# Nanobody substitutions against a cyanobacterial cyclic nucleotide-binding protein

Target, a cyclic nucleotide-binding protein from Cyanobacteriota: MLGPIQAIELLMTTPNHQTYSAGDKIFEIGSVGEVMYGVIEGAVDLWVEGQVVETISAGDVFGEGALVQNSHLRASTAVAKTDCRLALVDETHFKFLVQETPLFALEVIRSLSTRLRALKAA

Starting nanobody (both chains numbered sequentially): QVQLVESGGGLVQAGGSLRLSCAASGRTFSIIIMGWFRQAPGKEREFVAAIGWITGRTYYADSVKGRFTISRDNAKNTVYLQMNSLKPEDTAVYYCAAVELRLGLGLLALKYYWGQGTQVTVSS

Predicted starting complex, target first:
């Protein structure tokens, strides 16, 4: 789709960070998502059916399902638990980061693996 | 925390050549890409060339392919832009740029650095 040149141009012109106040809704279950998020500071709660199913802390990522799943739909509602600062990455930037530094992909996989293990232990 | 210093700009006749250099200093170990953009008076800044710092893969705007070559010297934290067969439309301020990715702090803390720019003027 977009080549690496277009991804580089987007990286240089696209805002990477956004701040949220505690209680702010970042996205809603069932909506179409075009970015994933990394938590730089603070924490985010993921809600399904009125229950917090995960809390995402600084150093972790969320919302990647909208980039990797064919539906591009959000599987949860994300709400800032605290004041937070988030990094936003769209599909083009994600693919470019994976291409130029595979360690980025390994860090995403590690985060997801750690969280899956925690859920299985609960 | 990364400083970029360009050099090598100047006045050259059409058909001539110039070599730009951009030296990076400071916290350079997390740089994933470096490159060049340019801006002519009254126009938007446009991409020229880039090189993946880890991969060595090169990227070029269509307008410069075959004429410009980007290269790197990782030991000197320096990227070069060899500009051949220069045309008057290549006249612009050329900016060095770098992208840093810091792992472990959300994985997605991209930071951008720009040099001060160096003037390239191609006379006909």
């Amino acid at each position: 789709m977009l080549g690496p040149i277009q991804a580089i141009e987007l990286l240089m012109t696209t805002p990477n960070h956004q701040t949220y106040s505690a209680g702010d809704k970042i996205f809603e279950i069932g909506s179409v998502g075009e970015v994933m998020y990394g938590v730089i500071e603070g924490a985010v709660d993921l809600w399904v059916e009125g229950q917090v199913v995960e809390t995402i802390s600084a150093g972790d990522v969320f919302g990647e399902g909208a980039l990797v799943q064919n539906s591009h739909l959000r599987a949860s509602t994300a709400v800032a638990k605290t004041d937070c600062r988030l990094a936003l990455v769209d599909e083009t930037h994600f693919k470019f980061l994976v291409q130029e530094t595979p360690l980025f992909a390994l860090e995403v996989i590690r985060s997801l693996s750690t969280r899956l293990r925690a859920l299985k232990a609960a | 925390q990364v400083q970029l210093v360009e050099s090598g700009g100047g006045l050259v006749q059409a058909g001539g050549s110039l070599r730009l250099s951009c030296a990076a200093s400071g916290r350079t170990f997390s740089i994933i890409i470096m490159g060049w953009f340019r801006q002519a008076p009254g126009k938007e800044r446009e991409f020229v060339a880039a090189i993946g710092w880890i991969t060595g893969r090169t990227y070029y705007a269509d307008s410069v392919k075959g004429r410009f070559t980007i290269s790197r010297d990782n030991a000197k934290n320096t990227v070069y832009l060899q500009m051949n067969s220069l045309k008057p439309e290549d006249t612009a301020v050329y900016y060095c740029a770098a992208v840093e990715l810091r792992l472990g702090l959300g994985l997605l803390a991209l930071k951008y650095y720009w040099g001060q720019g160096t003037q390239v003027t191609v006379s006909s």

The structures and binding effects below, however plausible, are computed and have not been measured.

## Round 1: V99L

Grafting V99L onto the starting design improves its predicted grip on the target. In the binder's CDR3, V99 contacts only target M12, whereas the longer leucine also reaches the neighboring helical residue L11. Binder Y112 loses its packing and backbone hydrogen bond to L11, but the wider nonpolar coverage by leucine appears to outweigh this. V99L is kept.

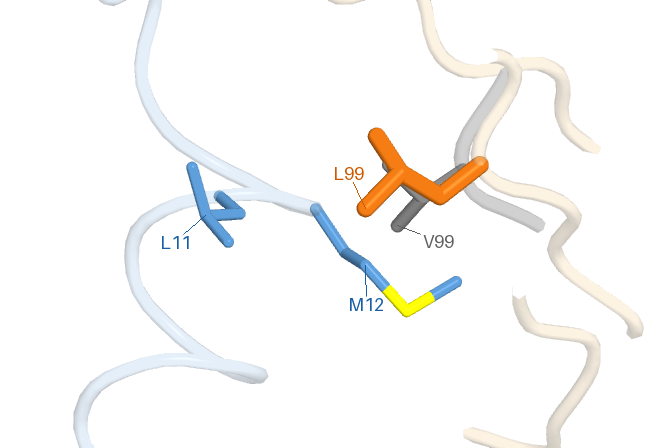
V99L beside target L11 and M12, with the old side chain in gray, the new one in orange and target residues in blue. In every panel, a dashed line is a polar contact in that particular model; only those that persist from model to model count as bonds in the text.

## Round 2: L108F

For L108F, the computed result is much tighter binding than the best design so far. This CDR3 leucine lies against target G38 and F104. Phenylalanine retains both and adds the strand residues G59, V61 and A87. Glycine and alanine leave room for a broad ring, which probably fills this nonpolar surface better. Binder I54 loses contact with target T101, but L108F is carried forward.

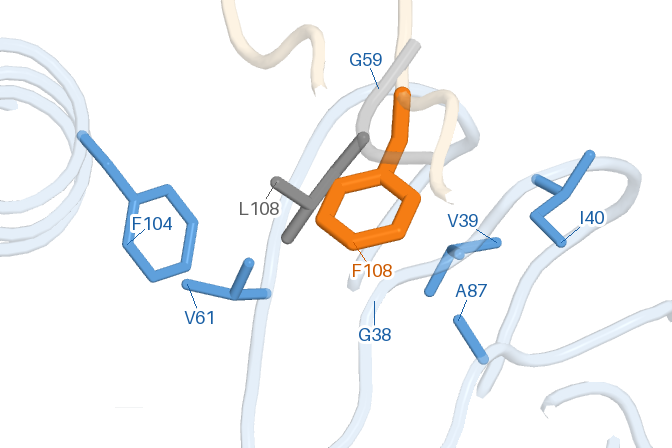
L108F with target G38, G59, V61, A87 and F104.

## Round 3: I33L

Predicted binding after I33L is on par with that of the best design so far. In CDR1, isoleucine meets target M12, F96 and E100, while leucine meets I8 and F96. Binder A50 also loses target I8. The two isomers seem to trade comparable packing, and I33 stays.

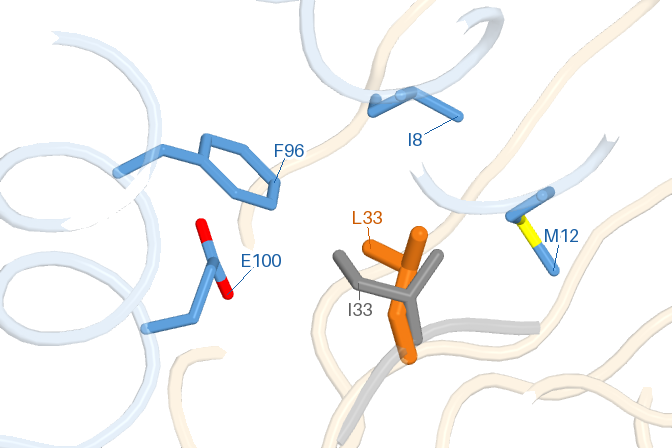
I33L among target I8, M12, F96 and E100.

## Round 4: Y59H and L107F

Adding Y59H and L107F should make binding much weaker. Binder Y59, in CDR2, rests on target P4, I5, I8, F96 and E100 and hydrogen-bonds to Q99 and E100. The shorter histidine retains only P4 and I8. CDR3 position 107 merely grazes target G59 with either side chain. Binder I33, R57 and W114 also lose interactions. Removing the tyrosine is the likelier cause, although the substitutions are not separated. Neither is kept.

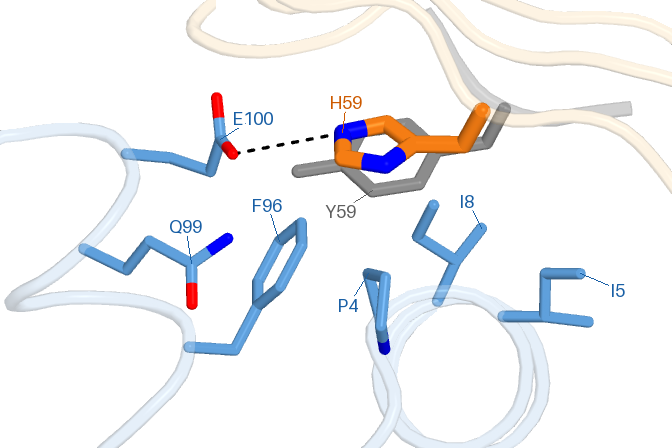
Y59H with target P4, I5, I8, F96, Q99 and E100.

## Round 5: L110I

Introducing L110I into the best design so far loosens its modelled grip. Leucine at this CDR3 position sits against target N16 and L97, while isoleucine only brushes these and L11, A87 and V89. Branching nearer the backbone may keep it from settling in this setting. L110 is retained.

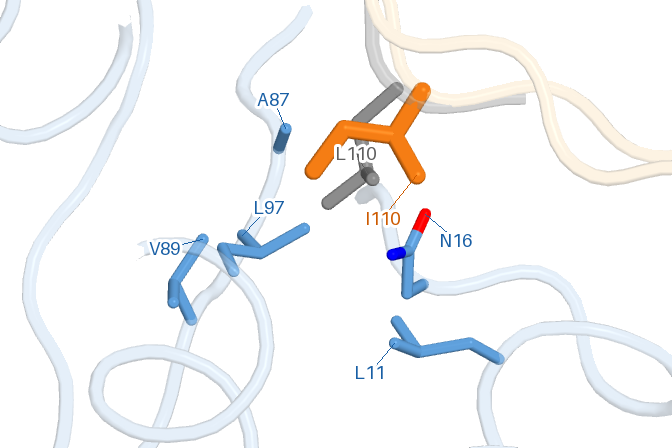
L110I near target L11, N16, A87, V89 and L97.

## Round 6: L99F and G104D

The calculation for L99F with G104D, both in CDR3, gives much weaker binding. Phenylalanine reaches the same target residues as leucine, L11 and M12. Binder G104 lies at the edge of target E107, and aspartate finds no lasting partner. Binder L103 and L107 gain contacts, including a backbone hydrogen bond from L107 to target G59, while I33, F108 and L110 lose packing. Crowding by the ring, lost glycine flexibility or repulsion from E107 could each contribute. Both substitutions are dropped.

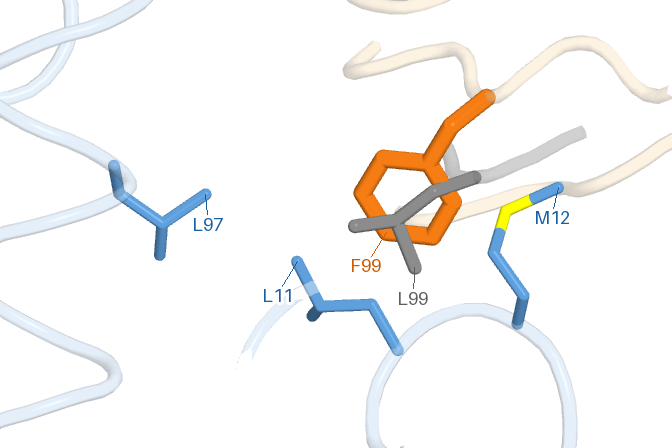
L99F with target L11, M12 and L97.

## Round 7: R57Y and L110D

With R57Y and L110D, predicted binding is far worse than that of the best design so far. Binder R57, in CDR2, contacts target Q99 and forms a salt bridge with E100, and binder L110 contacts target N16 and L97. The variant has no reliable modelled position on the target, so its contacts cannot be read. Removing the salt bridge and placing a charge near nonpolar L97 are both plausible costs. Neither substitution is kept.

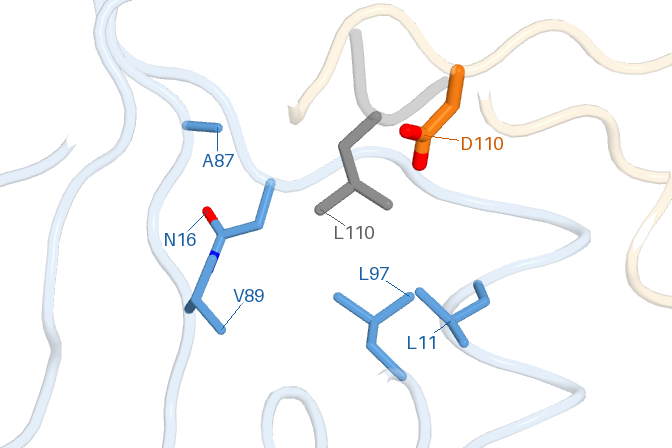
L110D with target L11, N16, A87, V89 and L97.

## Round 8: F108M

Making the substitution F108M should weaken binding. Of the target surface covered by the ring (G38, G59, V61, A87 and F104), methionine holds only V61. Binder L103 gains contact with the target's own L103, but the salt bridge from binder R57 to target E100 disappears. A narrow, flexible chain appears to be a poor replacement for a flat ring, so F108 stays.

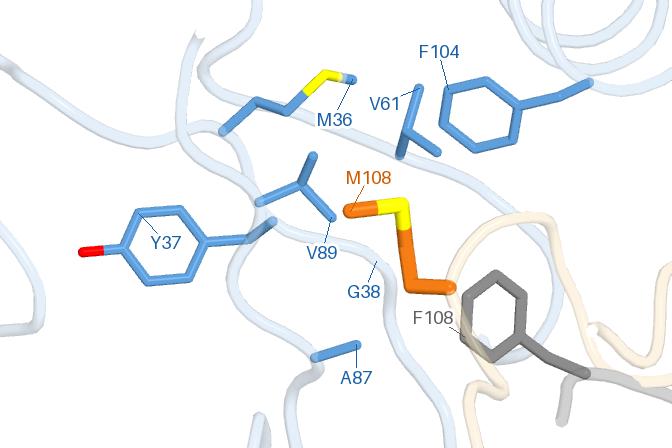
F108M, with the old binder laid onto the new pose, near target G38, V61, A87 and F104.

## Round 9: A97L

Grafting on A97L loosens the predicted grip. At the base of CDR3, leucine packs against target M12, which alanine only skims, and binder F108 gains target I40. However, binder L99 loses target L11, and binder W114 loses both T13 and its hydrogen bond to the M12 backbone. The extra bulk probably displaces its neighbors from the helix. A97L is discarded.

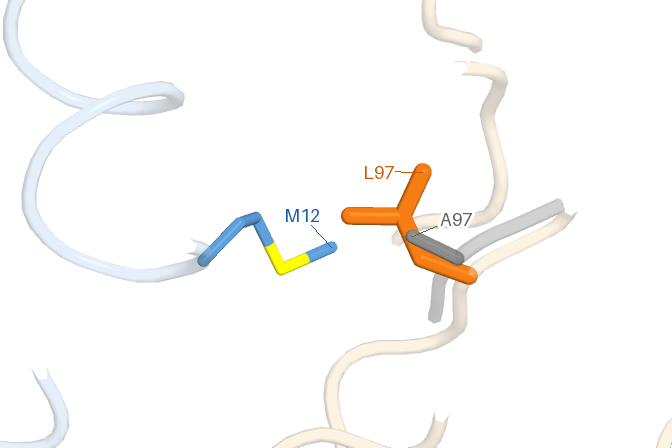
A97L beside target M12.

## Round 10: A97G and L110I

Computed for A97G with L110I: tighter binding than the best design so far. Binder G97 remains marginal to target M12, and I110 keeps target N16 but not L97. Binder W114 moves its packing from target T13 to M12, binder I33 loses M12, and the R57 salt bridge is lost.

These contacts do not clearly explain the gain. Because L110I alone is unfavorable on the same background, A97G appears to make the difference, alone or in combination, perhaps by leaving more room around M12. Both substitutions are carried forward.

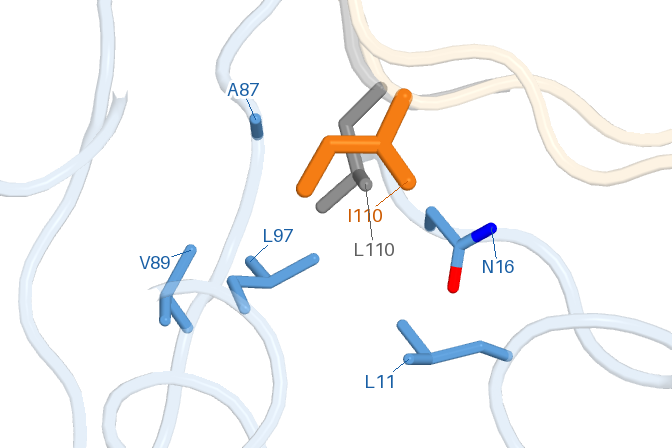
L110I, made together with A97G, near target L11, N16, A87, V89 and L97.

## Round 11: Y112N

Modelled binding after Y112N is worse than that of the best design so far. The CDR3 tyrosine spans target M12, T13 and T14, where the helix gives way to a loop. Asparagine keeps M12 and hydrogen-bonds to the L11 backbone, but loses both threonines. The new bond apparently cannot make up for the lost ring, and Y112 stays.

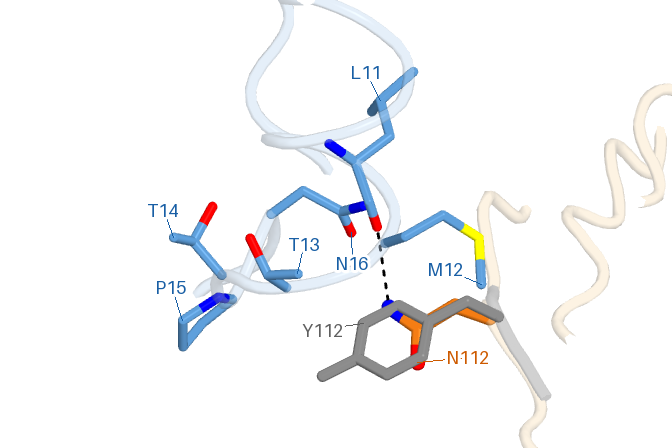
Y112N along target L11 to N16.

## Round 12: Y112W

Adding Y112W is expected to make binding much weaker. Tryptophan also leaves target T13 and T14, contacting I8, L11 and M12 and hydrogen-bonding to the L11 backbone. Binder I110 gains target L97, but binder Y59, L99 and F108 lose target I5, M12 and F104, respectively. The larger ring seems to disturb packing across the interface, and it is not kept.

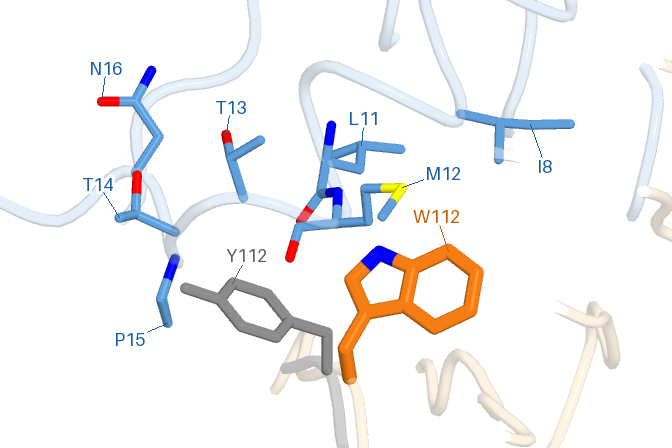
Y112W with target I8 and L11 to N16.

## Round 13: I33L

Applied to the best design so far, which now includes G97 and I110, I33L leaves the predicted grip essentially unchanged. Isoleucine contacts target I8, F96 and E100, and leucine only I8. Binder F37 gains target I8, while binder Y59 exchanges target I5 for F96, so the neighbors may compensate. I33 again stays.

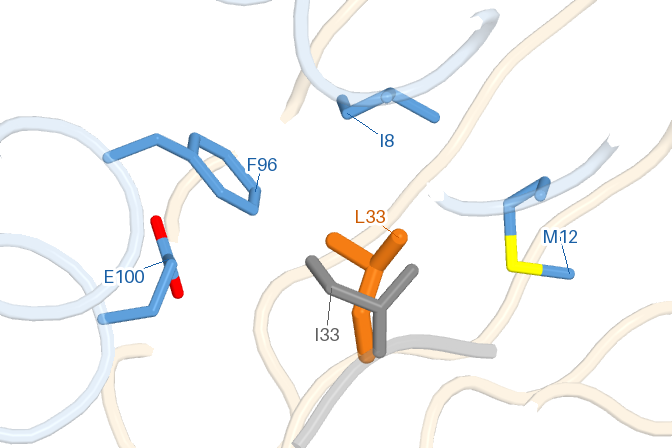
I33L near target I8, M12, F96 and E100.

## Round 14: S30G

For S30G, computed binding is about the same. Neither serine nor glycine at this CDR1 position makes a persistent contact with the target, which probably explains the indifference. S30 is retained.

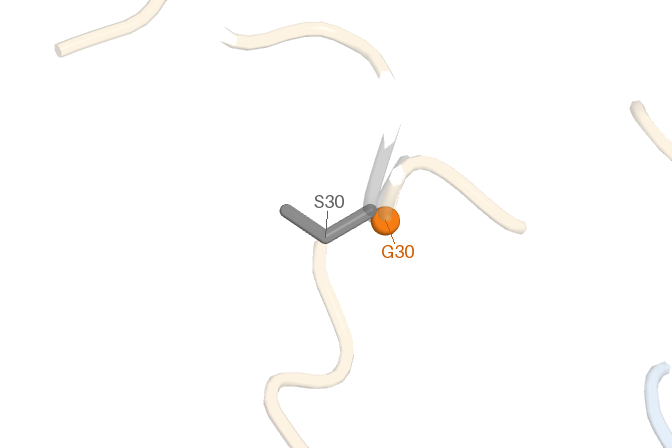
S30G, with no target residue close enough to be drawn.

## Round 15: L99V

Predicted binding after the reversion L99V is far worse than that of the best design so far. Valine keeps target M12 but loses L11. Binder Y112 picks up L11 and gives up T13, binder I54 gains target T101, and binder I33 and Y59 lose target E100 and I5, respectively. As in round 1, leucine's longer reach appears to matter, and L99 stays.

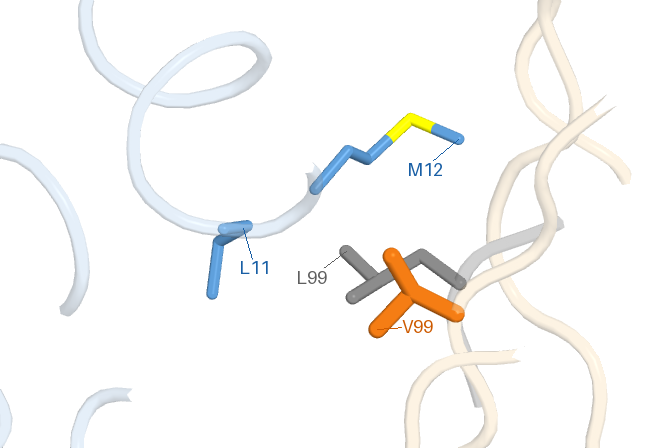
L99V beside target L11 and M12.

## Round 16: R102L

Adding R102L should make no appreciable difference to binding. This CDR3 position has no stable target contact before or after, so the charge seems dispensable and leucine finds nothing to cover. R102 is retained.

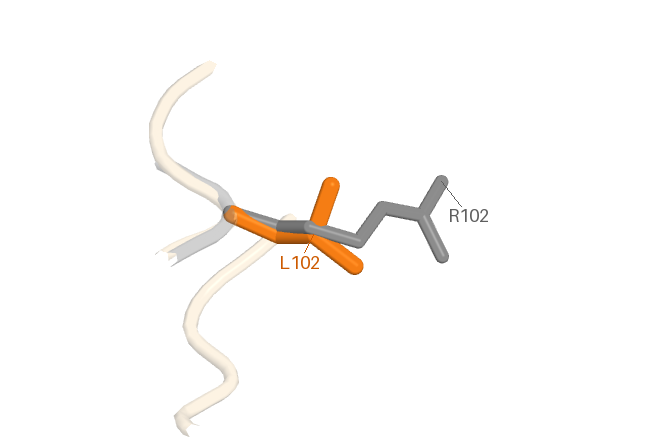
R102L, with no target residue near enough to show.

## Round 17: L107D

Grafting on L107D leaves the modelled grip about the same. Leucine and aspartate at this CDR3 position both only graze target G59, so the new charge probably remains in solvent. L107D is not adopted.

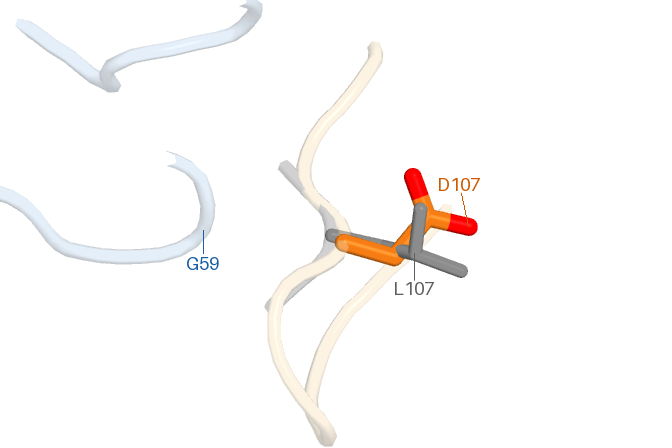
L107D near target G59.

## The resulting design

The best design overall comes from round 10 and carries A97G, V99L, L108F and L110I. It is predicted to bind far better than the starting nanobody, with a confidently modelled interface.

Final sequence: QVQLVESGGGLVQAGGSLRLSCAASGRTFSIIIMGWFRQAPGKEREFVAAIGWITGRTYYADSVKGRFTISRDNAKNTVYLQMNSLKPEDTAVYYCGALELRLGLGLFAIKYYWGQGTQVTVSS

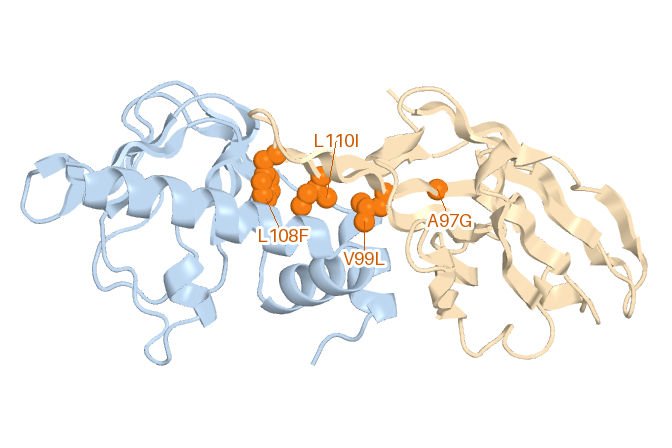
The final complex, with the target in pale blue, the binder in pale orange and side chains that differ from the start as orange spheres.

## What the target wants from a binder

The predictions favor closely fitted nonpolar packing. At binder position 108, they prefer phenylalanine to leucine or methionine for covering target G38, G59, V61, A87 and F104. Along the target's N-terminal helix, they prefer leucine to valine at binder position 99, spanning L11 and M12, and tyrosine at 112, extending to T13 and T14. Position 97 is best kept small, and isoleucine at 110 is favored only alongside G97.

Binder Y59 also appears worth preserving, since it pairs packing on target P4, I5 and I8 with hydrogen bonds to Q99 and E100, although it is changed only within a pair. Binder F37, F47 and W114 on the N-terminal helix, T55 on target E100, and L101 and L103 on target F104 support the modelled interface but are untested. Binder positions 30, 33, 102 and 107 tolerate the single substitutions tried.

The predictions argue against added bulk at binder positions 97 and 112, against trading the ring at 112 for a backbone hydrogen bond, and against the pairs Y59H with L107F, L99F with G104D, and R57Y with L110D.